Target, 15-hydroxyprostaglandin dehydrogenase [NAD(+)]-like from Pomacea canaliculata, possibly one domain of it: MRRDRGGRGGVIINVASRAGTHIYSFLPTYSASKHAVVGFTTSLAMGPDQRNHGVRWCCLCPDAIQTSAASNKDLTSHPELAKQYVQKHGAMPISQVVQAVMKLIRDPDNNCAILEVSHEKGARYLRRQVVDRDDVSDVEVVDTY
Binder, a 63-residue minibinder, as it stood at the outset: SSDEPHVEVVKYDDDGPGPVLTIELDEVDEDSLELRVITPDGEEERVIIDKDDLGNRDIIIVV

Predicted starting complex, target first:
Amino acid sequence: MRRDRGGRGGVIINVASRAGTHIYSFLPTYSASKHAVVGFTTSLAMGPDQRNHGVRWCCLCPDAIQTSAASNKDLTSHPELAKQYVQKHGAMPISQVVQAVMKLIRDPDNNCAILEVSHEKGARYLRRQVVDRDDVSDVEVVDTY
Amino acid sequence: SSDEPHVEVVKYDDDGPGPVLTIELDEVDEDSLELRVITPDGEEERVIIDKDDLGNRDIIIVV
Repeated sequence: MRRDRGGRGGVIINVASRAGTHIYSFLPTYSASKHAVVGFTTSLAMGPDQRNHGVRWCCLCPDAIQTSAASNKDLTSHPELAKQYVQKHGAMPISQVVQAVMKLIRDPDNNCAILEVSHEKGARYLRRQVVDRDDVSDVEVVDTY
Repeated sequence: SSDEPHVEVVKYDDDGPGPVLTIELDEVDEDSLELRVITPDGEEERVIIDKDDLGNRDIIIVV
């Protein structure tokens, strides 16, 4: 895969969740695991061994999906809050997830990307600051959307 | 080594909850791949991908 080792470049997509970048009070264990996926992927993507080798490391962060209600019931001790979330914000068709995967594959300069996909907002890249060198300025820290 | 792009879906081996989605990526013919996204309930959506649209790049999806 890596071009400096005779590979042709490529993309690696780690599937996380919007619960890996946002606070979902009814999903503490699930959210913890998905935050780890996002943190691992983005840190590795910006690491000194990866950035210059033609490989893009990306996270896909889906929100609620139609016809996956069983997965939400198994992930929370508060199924009523999960139901309220879906009633308020909607659930997306699977076709939106497919199109988000295709977007990650096709976009050429999206290394370290976090792509959120949801019923309300579609597919949107989420920005994060890299804090490891002179190219970082202090910023007010808020949850990003 | 082959001149065909490598495409693969890798599952996490972790202690957390299982994956919410199944993703399959299969060669359909010499020129085409099929991406399928499948819910735990068995509902799925698919798209056919022309390999020429991907160039010679490798694709790995980790679920």

The site on the target had three parts. One was the strand Gly10 to Val15, with Met1, Arg8 and Gly9 beside it. The second was a largely greasy helix face running from Ile94 to Ile105. The third was a set of loops around Ile65 to Asn72, with Tyr30 and Leu75 nearby. The binder laid its last strand, Asp58 to Val62, along the target strand, joined by backbone hydrogen bonds to Gly9, Val11, Ile13 and Val15. Its third and fourth strands covered the helix, mostly with Leu35, Val37, Val47 and Ile49.

All structures and rankings here are computed predictions, and only experiments could confirm them. Each step was ranked by predicted binding against the template, meaning the best design so far.

The first step paired E43T with N56E. The binder's Glu43, on strand 4, rested against the target's Thr67; Asn56, in the loop before the last strand, touched Arg8 and hydrogen-bonded to it through its backbone. The pair ranked level with the template, which stayed unchanged. Thr43 only grazed Ile94, while Glu56 kept its contact with Arg8 but not the backbone bond. Glu's negative charge should suit Arg8, so a gain there may have offset the losses.

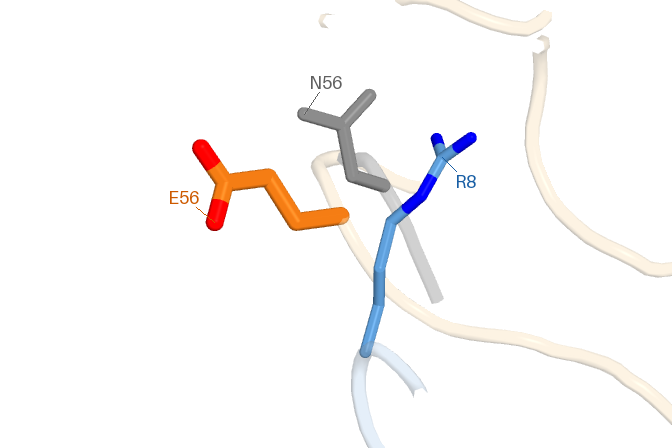
N56E beside the target's Arg8, with the old side chain in gray, the new one in orange and the target in blue. Throughout, dashed lines are the polar contacts of just the one model drawn; the text counts only contacts that most of the models share.

The next step combined E45S and N56G. Glu45, on strand 4, sat against Ile94, Ser95 and Val98 of the target helix, and Asn56 was again the residue at Arg8. This pair ranked higher, and both replacements were carried forward. Ser45 kept all three helix contacts, while Gly56 merely skimmed Arg8. Elsewhere, the binder's Asp41 gained hydrogen bonds to Ser68. Removing a charge from beside Ile94 and Val98 may have helped, but the two replacements were never separated.

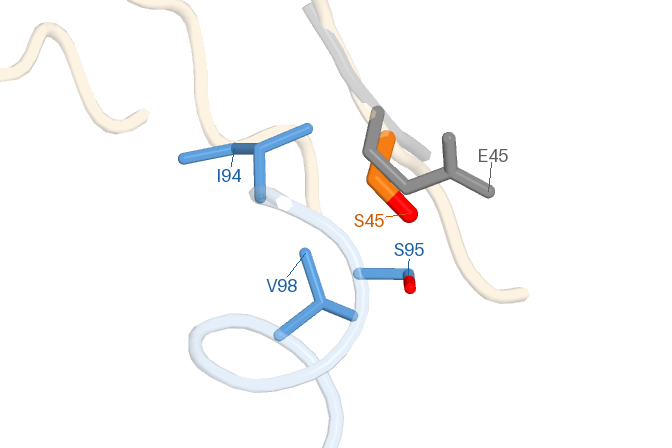
E45S against Ile94, Ser95 and Val98 of the target helix.

V37L and I49L then came together. Val37, on strand 3, rested on Ile94 and Val98; Ile49, on strand 4, rested on Met102. The pair ranked lower, and the template stood. Leu37 added Val97 to its contacts and Leu49 kept Met102, but Leu35 lost Met102 and Asp41 lost its side-chain bond to Ser68. The reshaped side chains may have disturbed their neighbors, though neither was tested alone.

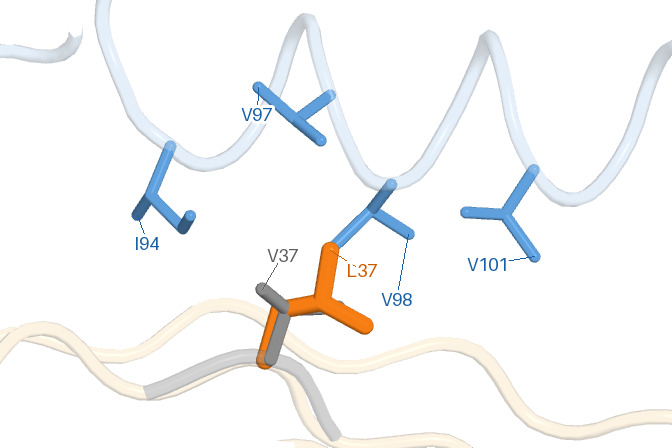
V37L near the target's Ile94, Val97, Val98 and Val101.

P5V changed a loop residue near the binder's start that had no steady contact with the target. It ranked lower and was dropped. Val5 just grazed Arg8, and Asp58 gained a salt bridge to that same arginine. Nothing in these contacts explains the drop.

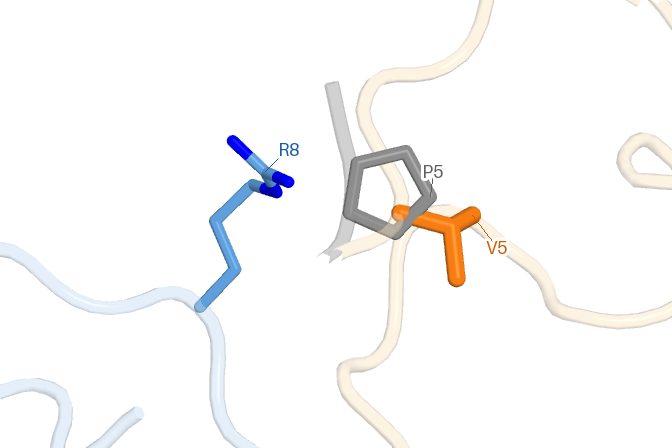
P5V in the neighborhood of the target's Arg8.

I59G replaced a residue in the middle of the last strand, where Ile59 sat against Val11 and Ile105. It ranked far lower, and Ile59 stayed. With glycine, the region no longer had a reliably predicted arrangement. The likely reason is the loss of a greasy side chain between two greasy target residues.

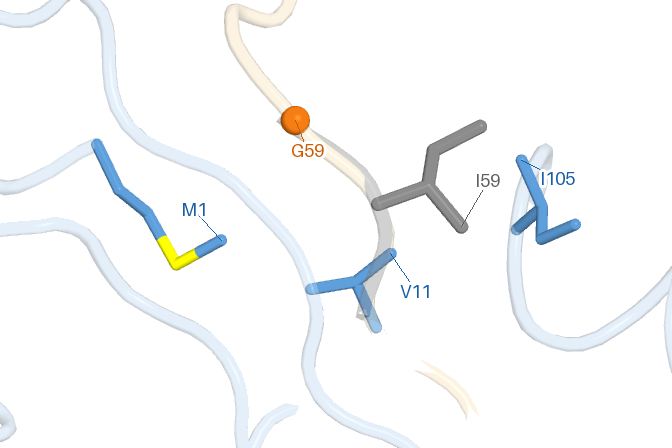
I59G with the target's Met1, Val11 and Ile105.

The following step joined L35E to G56R. Leu35, on strand 3, covered Val101 and Met102 on the target helix; Gly56 lay close to Arg8 with little contact. The pair ranked far lower, and neither replacement was kept. Glu35 touched Val98 and Val101 but lost Met102, and Arg56 pressed against Arg8. A charge on a greasy helix face and two positive charges side by side are both unfavorable, but the pair cannot show which cost more.

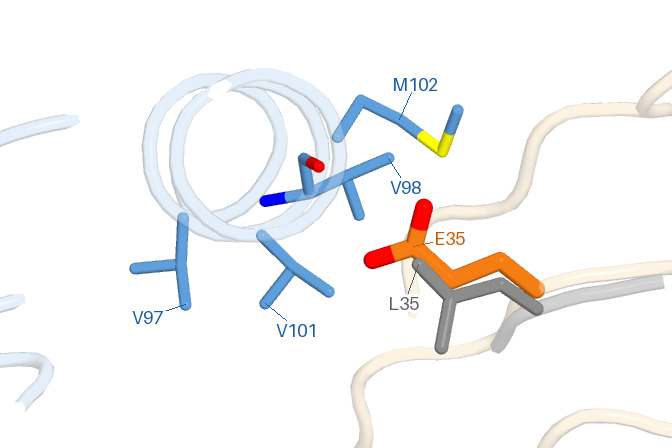
L35E facing Val97, Val98, Val101 and Met102 of the target helix.

I59V returned to the last strand, where Ile59 still sat against Val11 and Ile105. It ranked level, so the template did not change. Val59 kept both contacts, although Asp41 lost its side-chain bond to Ser68. Valine is slightly smaller but just as greasy, which probably explains why so little moved.

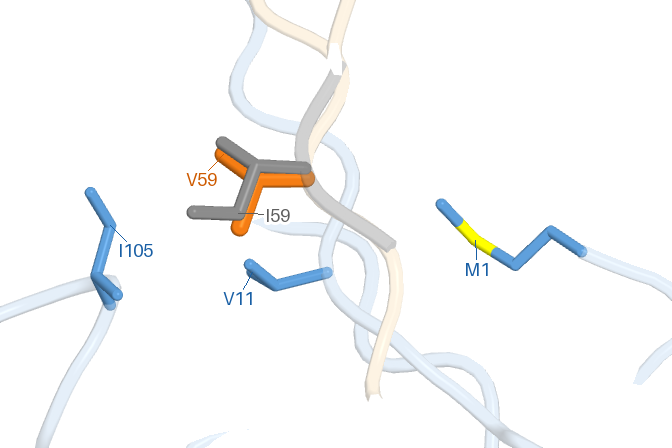
I59V with the target's Met1, Val11 and Ile105.

P17W altered a loop near the target's Tyr30. In the template, Pro17 rested on Thr29 and Tyr30. The replacement ranked lower and was set aside. Trp17 met the same two residues, and the binder's Pro40 picked up Ser71, so the contacts give no clear reason for the loss.

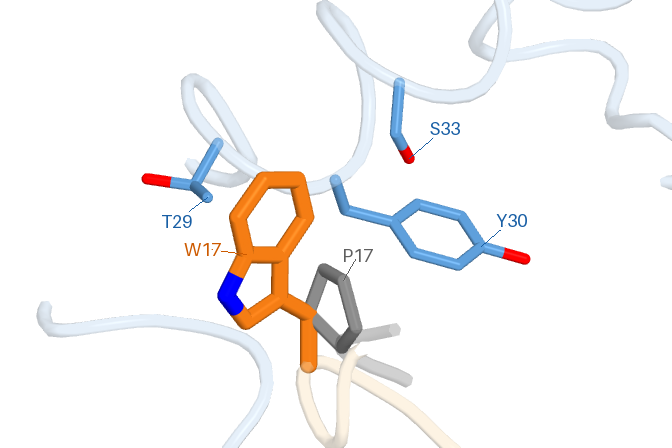
P17W near the target's Thr29, Tyr30 and Ser33.

I61F was tried on the last strand, where Ile61 pointed at Ile13 of the target strand. It ranked far lower, and isoleucine was retained. Phe61 reached Val101 as well as Ile13, but Leu35 let go of Met102 and Arg57 of Gly9. The larger ring was perhaps too bulky for the space.

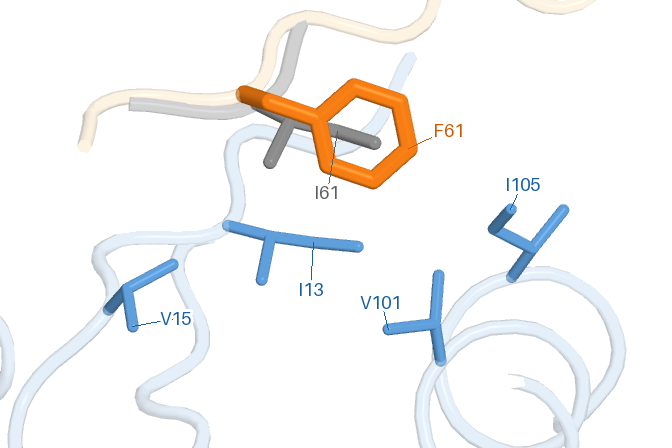
I61F among the target's Ile13, Val15, Val101 and Ile105.

V63Q replaced the binder's final residue, which only skimmed Val15 at the end of the target strand. It ranked higher, and Gln63 entered the template. Gln63 lay firmly against Val15, and Pro17 also came to rest on Asp74. The longer side chain probably had the reach that valine lacked.

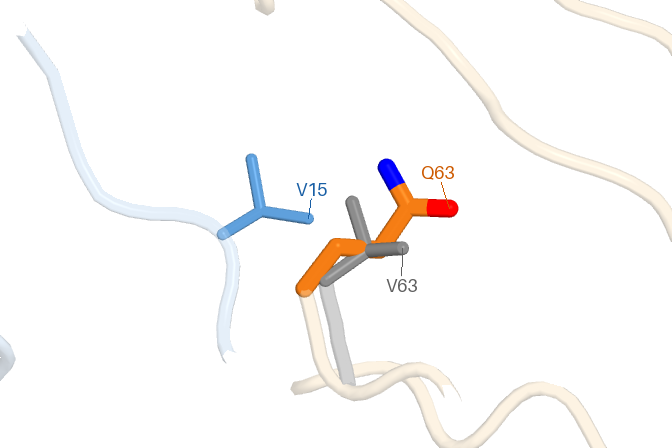
V63Q beside the target's Val15.

I38L and I61L were made together. Ile38, on strand 3, had no steady contact with the target, while Ile61 sat on Ile13. The pair ranked far lower and was rejected. Leu38 still touched nothing on the target, Leu61 still met Ile13, and Asp41 gained a contact with Ser68. These contacts do not account for so large a fall, nor show which leucine caused it.

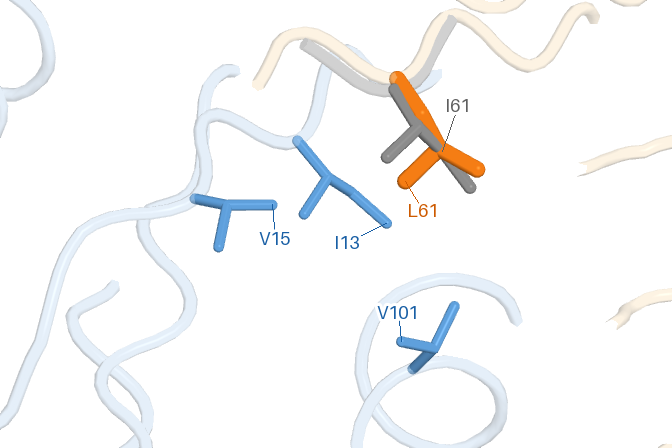
I61L near the target's Ile13, Val15 and Val101.

V62T came next, near the end of the last strand. Val62 rested on Asn14, and its backbone was bonded to Ile13 and Val15. The replacement ranked lower, so valine remained. Thr62 kept the backbone bonds and added a hydrogen bond to Asn14, while Asp58 gained one to the backbone of Met1; Pro17 lost Asp74. The added polarity may have cost more than the new bonds returned.

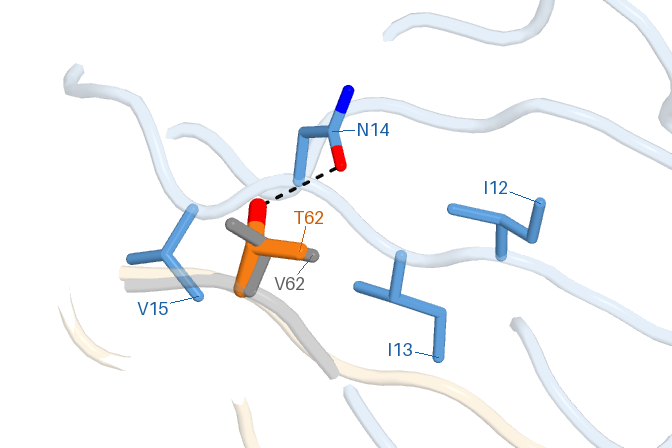
V62T along the target's Ile12, Ile13, Asn14 and Val15.

Position 62 was revisited as V62K, alongside D58V. Asp58 opened the strand with backbone bonds to Gly9 and Val11, and Val62 had the same contacts as before. The pair ranked far lower, and the template was kept. Both residues held their backbone bonds, and Lys62 even added Ile12, though Pro17 again lost Asp74. Losing a negative charge in the region of Arg8 and Arg56 may have hurt, but Lys62 could share the blame.

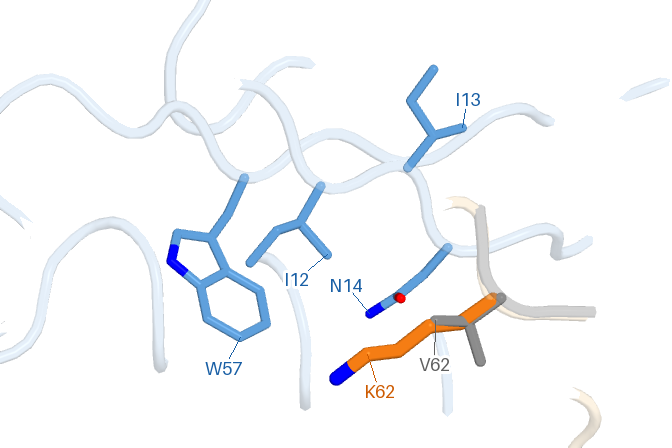
V62K near the target's Ile12, Ile13, Asn14 and Trp57.

P17R put a long, positively charged side chain where Pro17 rested on Asp74. It ranked level and was not carried forward. Arg17 kept that contact and hydrogen-bonded to the backbone of Asp74, while Ile60 lost Ile12. The charge suits an aspartate, but any benefit was probably offset elsewhere.

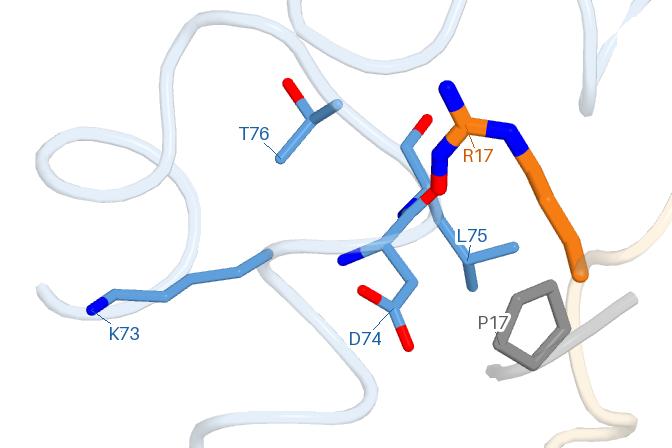
P17R near the target's Lys73, Asp74, Leu75 and Thr76.

D58Q tested the first residue of the last strand alone, with Asp58 still bonded through its backbone to Gly9 and Val11. It ranked far lower, and aspartate stayed. Gln58 kept those bonds, touched Met1 and hydrogen-bonded to its backbone. Since contacts were gained, the missing negative charge near the target's arginines is the likelier reason.

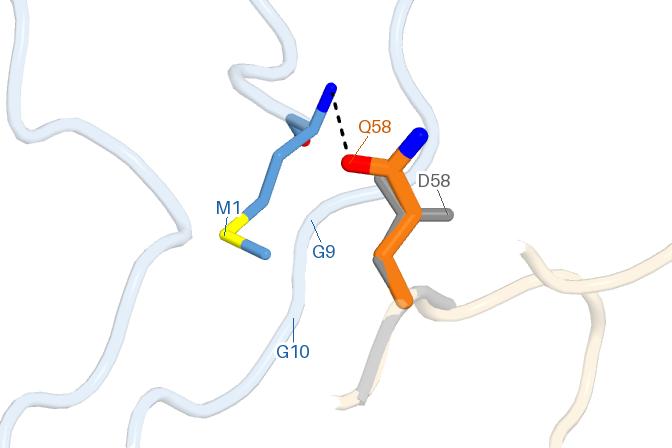
D58Q with the target's Met1, Gly9 and Gly10.

P19L changed a loop residue that just grazed Ser71. It ranked level, leaving the template as it was. Leu19 had no steady contact with the target, and Ile60 lost Ile12. The position seems to contribute little directly.

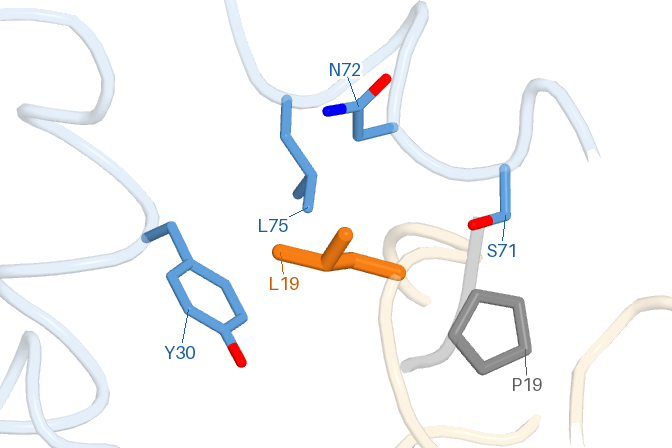
P19L near the target's Tyr30, Ser71, Asn72 and Leu75.

L21F was made in the same loop, where Leu21 rested on Ile65 and Val97. It ranked higher, and Phe21 joined the template. Phe21 kept both contacts and added Val15 and Pro62, though Ile60 lost Ile12. A larger, aromatic side chain probably covered more of this greasy pocket.

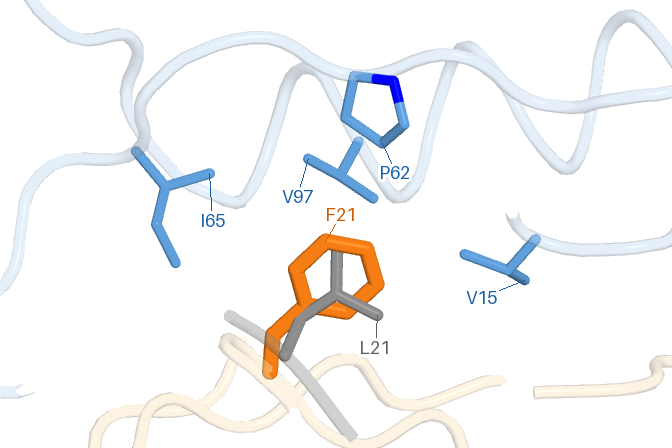
L21F among the target's Val15, Pro62, Ile65 and Val97.

That last template was the best design overall. It carried L21F, E45S, N56G and V63Q, and it ranked far higher than the starting design.

Final binder: SSDEPHVEVVKYDDDGPGPVFTIELDEVDEDSLELRVITPDGEESRVIIDKDDLGGRDIIIVQ

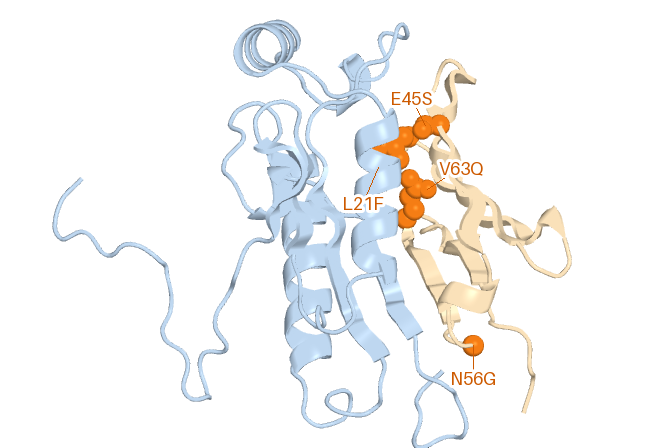
The whole final complex, with the target in pale blue, the binder in pale orange and the side chains that differ from the start as orange spheres.

For this target, the predictions favor a binder whose last strand pairs with Gly9 to Val15 and whose side chains there are chosen with care. Position 59 needs a branched, greasy residue: Ile and Val ranked level, and Gly ranked far lower. Position 61 favors Ile; Phe alone was far worse, and Leu fared as badly, though only alongside I38L. Position 62 favors Val over Thr, and probably over Lys. Position 58 should stay Asp, since Gln alone ranked far lower and Val did so in a pair, even though the backbone bonds survived both times.

At the edges of the site, reach paid off. Phe at 21 covered the pocket formed by Val15, Pro62, Ile65 and Val97, and Gln at 63 settled against Val15. Over the helix, the predictions favor keeping Leu35, Val37 and Ile49, with Ser at 45, though the evidence at all four positions comes from paired replacements. Gly suits position 56 in the best design, and Arg beside Arg8 is best avoided.

The loop at 17 tolerated Arg but not Trp, and position 19 accepted Leu without benefit. Pro5 is worth keeping, although its contacts don't show why. More broadly, a new contact was no guarantee of a higher rank: several replacements gained one and still fell.